Biochemist: The target is a DUF4258 domain-containing protein from Cyanophyceae.

Target sequence: MNSAEKSALIVELAQLGIKHTPEKIVKIAKQADGKIVFLEEGNSDSGLQHILKEHSLEFADQGIKQNQIPDVIITALTEGKMIGYQGRKKTRIIYEVNFNGKTHYIALTVSDNGYIVGANPRTYP

Starting minibinder: DEEDEITPAEVEKILKKFKKKSPKRYKELKKLIKEHPEAALEVLIEILDNPDDGFAIFDMMMAKIKNQ

Structural biologist: All the structures and outcomes here are computed, not measured, so real binding may differ.

Biochemist: The first step is E46N, in the binder's third helix. What happens?

Structural biologist: Predicted affinity falls sharply. E46 lies against the target's K89 and T91 and hydrogen-bonds to T91. Asparagine is shorter and neutral, so it may not sustain that arrangement, and the variant has no reliable placement on the target. The starting design remains the reference, our best so far.

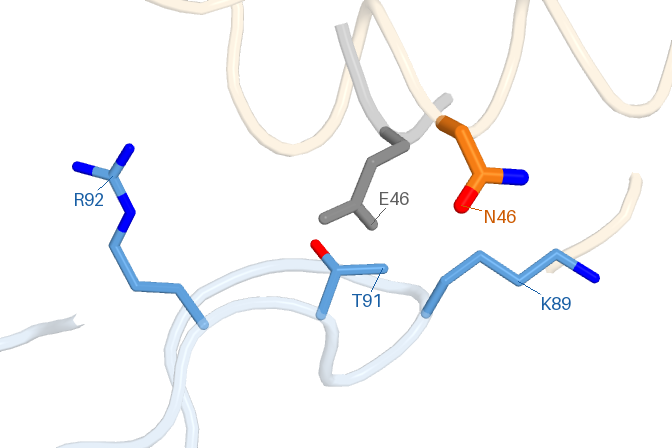
E46N beside target K89, T91 and R92, with the old side chain gray, the new one orange and target residues blue. The close-ups each come from a single predicted structure, whose polar contacts are dashed; the text follows the consensus of the predictions, so the two can differ.

Biochemist: What about A56P, in the fourth helix?

Structural biologist: It ranks higher and becomes the reference. The alanine touches target S46, whereas proline rests against target D45 and H50. Its ring may fill that spot better while stiffening the start of the helix. Nearby, binder E42 trades its salt bridge to target K89 for packing.

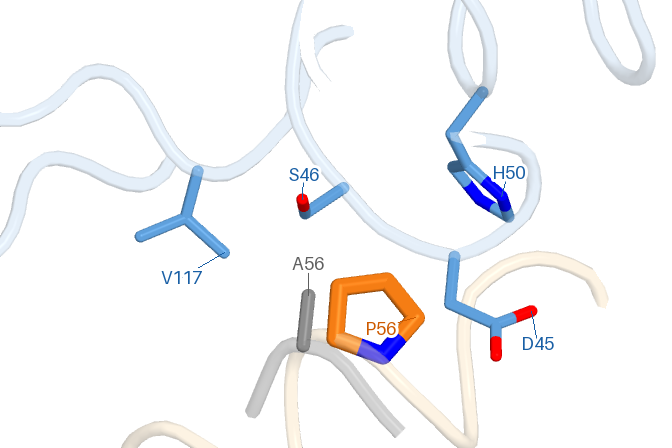
A56P with target D45, S46, H50 and V117.

Biochemist: And D52S, in the loop before that helix?

Structural biologist: Predicted binding is much weaker. D52 sits near the target's E54 and E58, which share its charge. Serine removes that apparent repulsion and has a backbone hydrogen bond to target H50, so the contacts don't explain the loss.

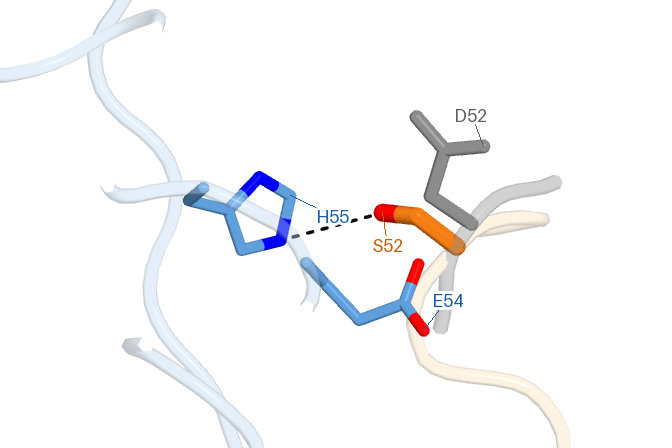
D52S near target E54 and H55.

Biochemist: Suppose we combine E3Q, in the opening loop, with D49I, in the third helix.

Structural biologist: That is a far poorer predicted binder, with no trustworthy pose. E3 hydrogen-bonds to target R88 through its backbone. D49 nestles against target G87 and R88, forming a salt bridge with R88 and a hydrogen bond to its backbone. Isoleucine's side chain can make neither bond, though this step can't separate the swaps.

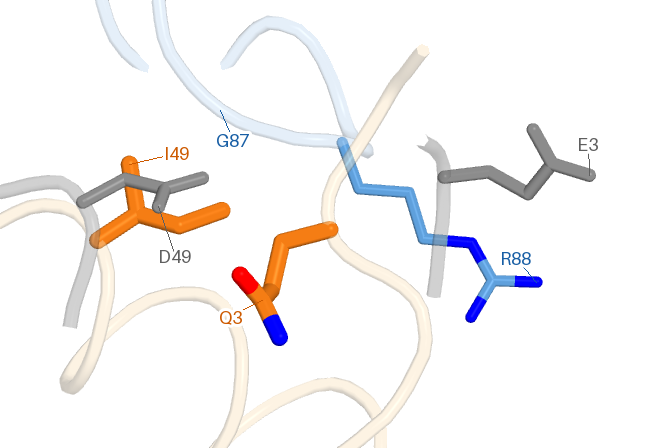
D49I and E3Q with target G87 and R88.

Biochemist: How do E42Y and D52Y fare together?

Structural biologist: The pair ranks far lower, and its position on the target is uncertain. E42 leans on target K89, while D52 lies near target E54 and E58. Tyrosines add bulk and remove negative charge at both sites, and either could be responsible.

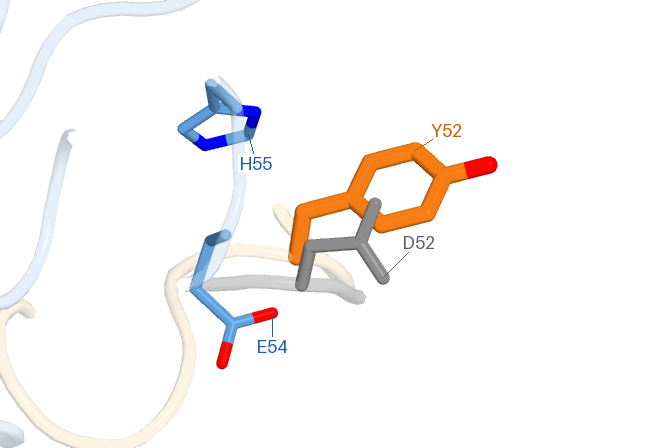
D52Y near target E54 and H55.

Biochemist: What does M60N do in the fourth helix?

Structural biologist: It makes predicted affinity fall steeply. Methionine stretches across the target's T91, T109, S111 and V117, but asparagine reaches only V117. Binder E46 also loses its hydrogen bonds to the backbone of target R88 and K89. A long, flexible, nonpolar side chain seems to suit this patch of strand and loop.

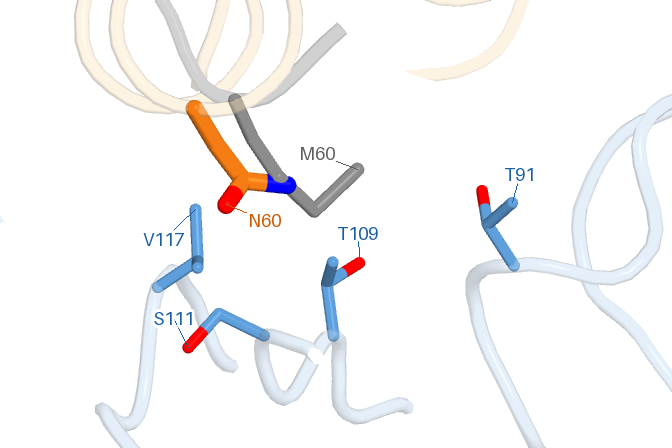
M60N with target T91, T109, S111 and V117.

Biochemist: And threonine there, M60T?

Structural biologist: Predicted binding is again much weaker, this time without a dependable pose. Threonine offers a methyl group, but it is short and branched, and probably can't span the surface methionine covers.

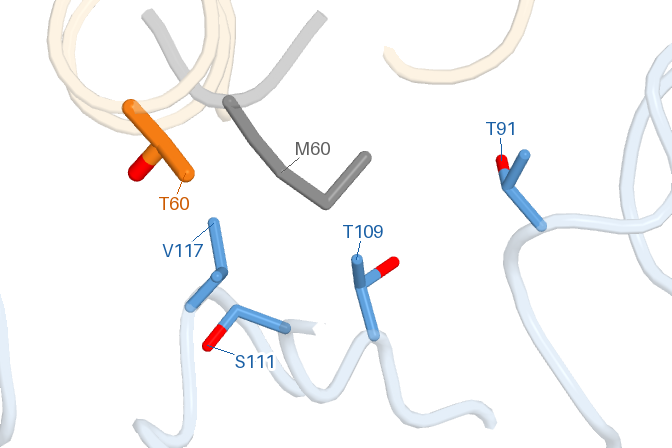
M60T with target T91, T109, S111 and V117.

Biochemist: What comes of D49L alone?

Structural biologist: A far lower rank, and no convincing placement. Leucine is roughly aspartate's shape but can neither pair with the charge of target R88 nor accept a hydrogen bond from its backbone. Changing this binder position is evidently enough to upset the predicted complex.

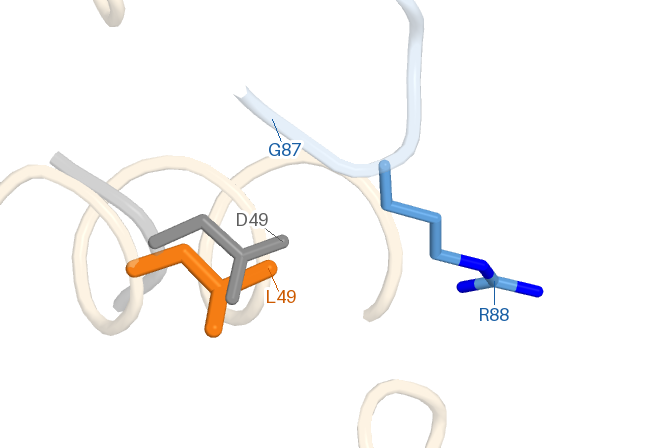
D49L beside target G87 and R88.

Biochemist: Next is E5A, in the opening loop, with P56A.

Structural biologist: That ranks lower. A5 keeps the backbone hydrogen bond to target R88, while A56 leaves target D45 and H50 and returns to S46. Since this undoes the earlier proline swap, I suspect position 56, although E5A may contribute.

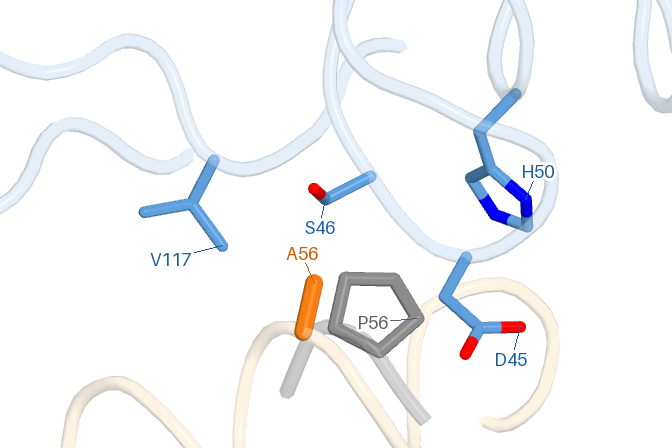
P56A with target D45, S46, H50 and V117.

Biochemist: How about E46P?

Structural biologist: Predicted affinity falls a long way. In the reference, E46 hydrogen-bonds to target T91 and to the target's backbone from R88 through T91. Proline merely touches T91, and binder E3 loses its bond to target R88. Proline has no carboxylate to offer that loop, and may also distort the third helix.

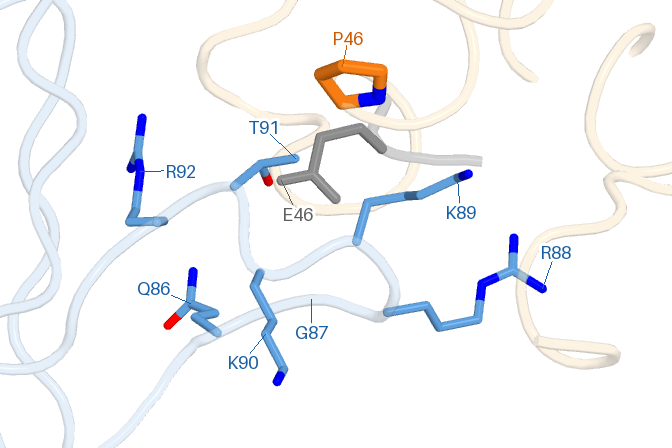
E46P against target Q86 through R92.

Biochemist: And the same residue further along, D49P?

Structural biologist: It is a much poorer predicted binder, with no settled pose. The ring can't replace aspartate's salt bridge or hydrogen bond to target R88, and it restricts the binder's backbone too.

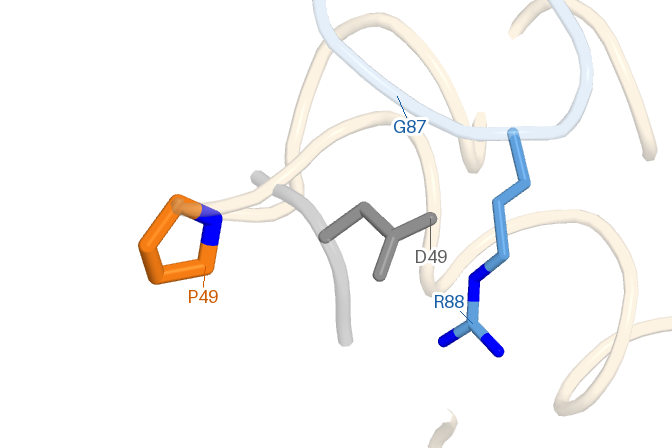
D49P laid onto the earlier design's pose, with target G87 and R88.

Biochemist: What if the charge stays, with D49E?

Structural biologist: That also ranks far lower and can't be placed reliably. Charge alone is apparently insufficient. The extra methylene probably puts the carboxylate where it can't engage both the side chain and the backbone of target R88.

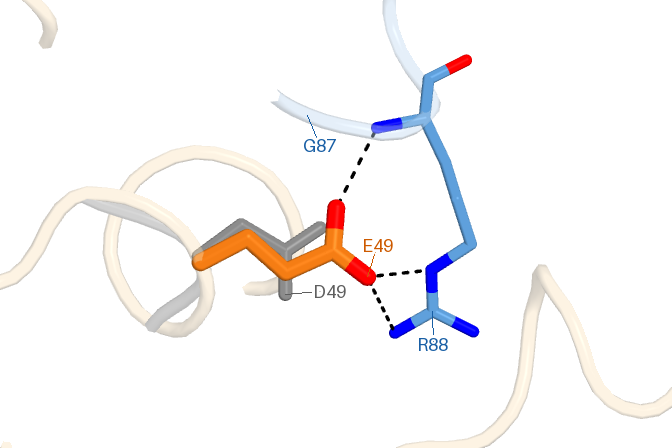
D49E beside target G87 and R88.

Biochemist: What does an aromatic do, as in E46Y?

Structural biologist: Predicted binding becomes far weaker. Tyrosine lies against target K89 and T91 but makes none of glutamate's hydrogen bonds. Binder D49 loses its salt bridge to target R88, which pairs with binder E10 instead. The ring seems to rearrange the interface without making up for what is lost.

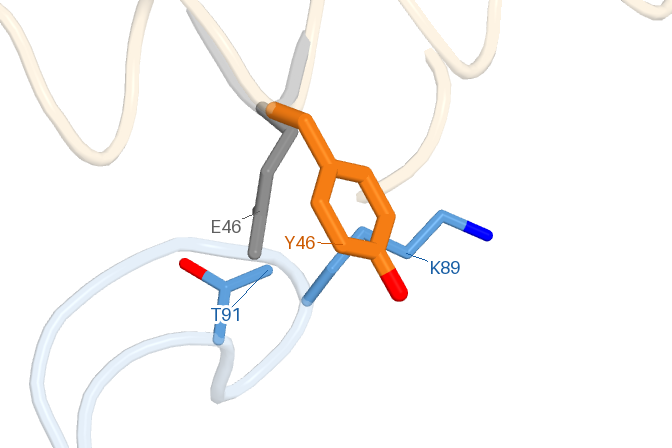
E46Y with target K89 and T91, the old binder laid onto the new pose.

Biochemist: Now take E3L with D49V.

Structural biologist: Predicted affinity falls heavily, and the pose is unresolved. E3 binds target R88 through its backbone, which leucine could in principle do too. Valine lacks D49's carboxylate, making it the likelier cause given the single swaps there.

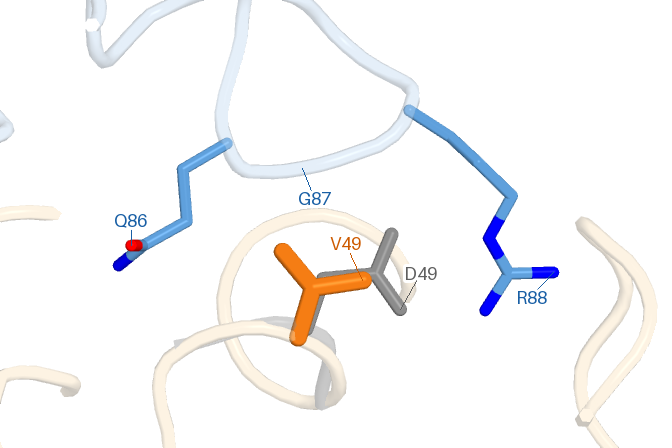
D49V laid onto the earlier design's pose, with target Q86, G87 and R88.

Biochemist: And D49I with M61L, in the fourth helix?

Structural biologist: Together they rank far lower, with no credible placement. M61 touches target T91, and isoleucine again removes the acid facing target R88. That loss could account for the result, so we learn little about leucine at 61.

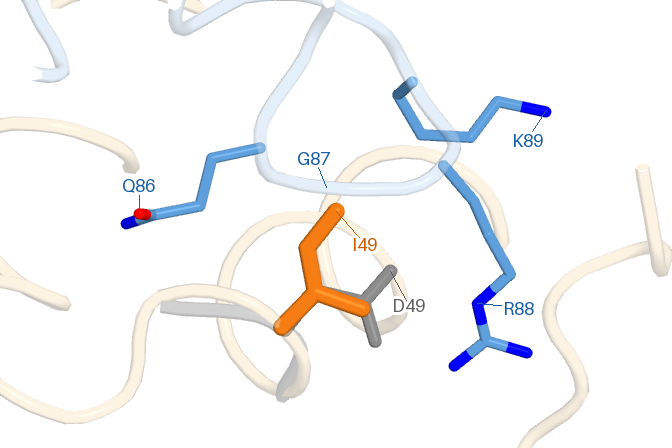
D49I laid onto the earlier design's pose, with target Q86, G87, R88 and K89.

Biochemist: What about reversing a charge, with E5K?

Structural biologist: Predicted affinity rises, and this becomes the reference, carrying P56 with it. Lysine keeps the same backbone hydrogen bond to target R88. Binder E46 actually loses its bonds to the backbone of target R88 and K89, while still bonding to T91. The contacts don't explain the gain, though lysine might ease repulsion within the binder's very acidic opening stretch.

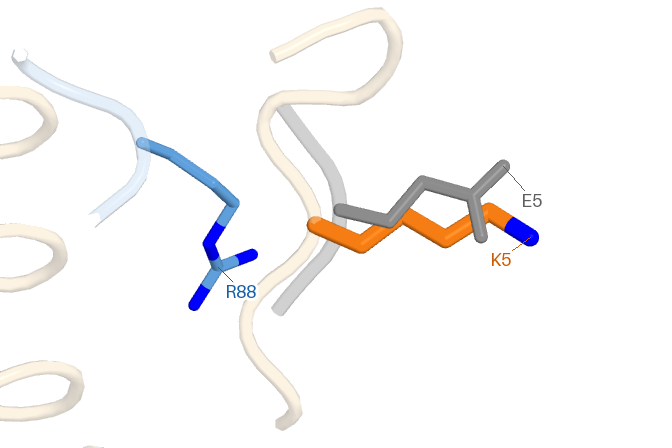
E5K beside target R88.

Biochemist: Then E42D together with F55P?

Structural biologist: The result is a better predicted binder, so both swaps join the reference. E42 only packs against target K89, whereas the shorter aspartate adds a salt bridge. P55 touches target D45 just as phenylalanine does, and may steady the start of the fourth helix. Neither swap appears alone, so I can't divide the credit.

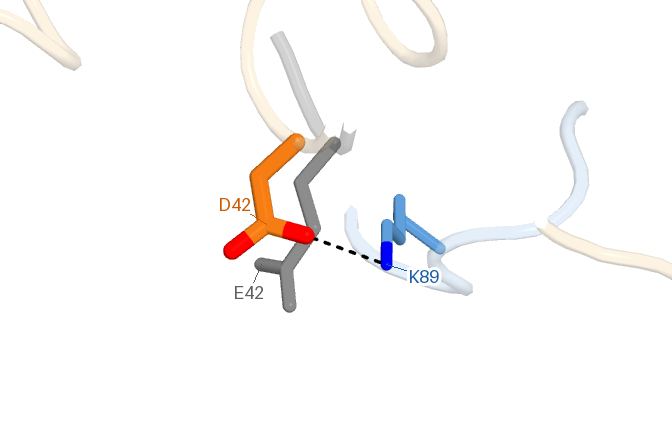
E42D beside target K89.

Biochemist: How does D4G, in the opening loop, do with D49H?

Structural biologist: Predicted binding is far weaker, with no clear pose. D4 forms a salt bridge with target K89, and D49 with target R88. Glycine has no side chain and histidine is not acidic, so each of these basic residues loses a partner, and both losses may matter.

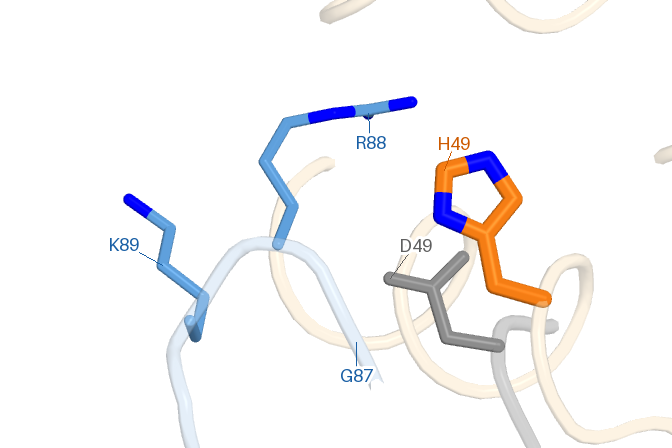
D49H with target G87, R88 and K89.

Biochemist: And shortening the glutamate, with E46D?

Structural biologist: It ranks far lower, so the reference stands. Aspartate gives up the hydrogen bond to target T91 and forms a salt bridge with target K89 instead. Meanwhile, binder D4 loses its salt bridge to K89, and binder D49 its bridge to R88. Glutamate's reach seems to matter as well as its charge.

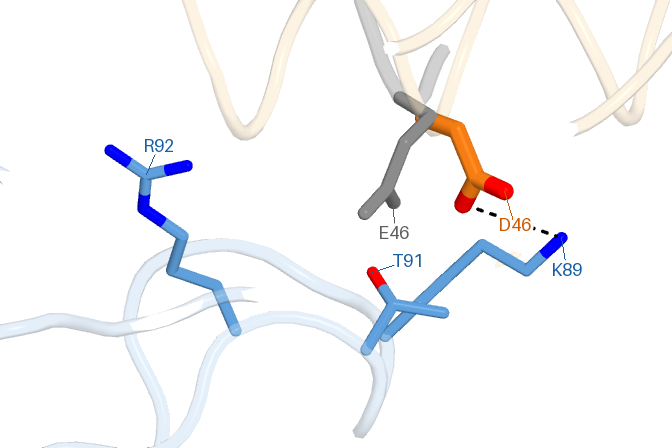
E46D with target K89, T91 and R92.

Biochemist: Which design is best overall?

Structural biologist: The one carrying E5K, E42D, F55P and A56P. It ranks far higher than the start, and its interface is predicted with confidence.

Final sequence: DEEDKITPAEVEKILKKFKKKSPKRYKELKKLIKEHPEAALDVLIEILDNPDDGPPIFDMMMAKIKNQ

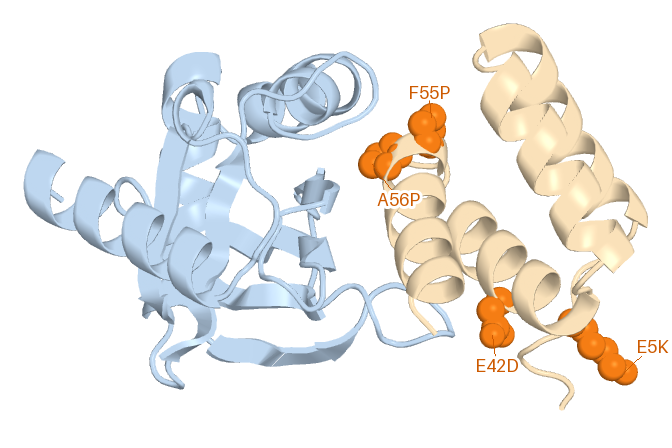
The whole final complex, with the target pale blue, the binder pale orange and side chains that differ from the start as orange spheres.

Biochemist: So what does this target want from a binder?

Structural biologist: The predictions favor precisely sized acids facing its basic loop, Q86 through R92. On the binder, that means aspartate at 49 for target R88 and glutamate at 46 for target T91. Every replacement tried at either position ranks far lower, even the other acid. Binder D4 and D42 pair with target K89, and binder D53 with target R92, though none is tested alone.

They also favor a long nonpolar side chain, here methionine, at binder position 60, over target T109, S111 and V117, and proline at 56 against target D45 and H50. Lysine is preferred to glutamate at binder position 5, while D42 and P55 are supported only as a pair.

Avoid short polar residues at 60, and resizing or neutralizing the acids at 46 and 49. Be wary of replacing binder D52, too: despite the like charge nearby, the predictions favor keeping it.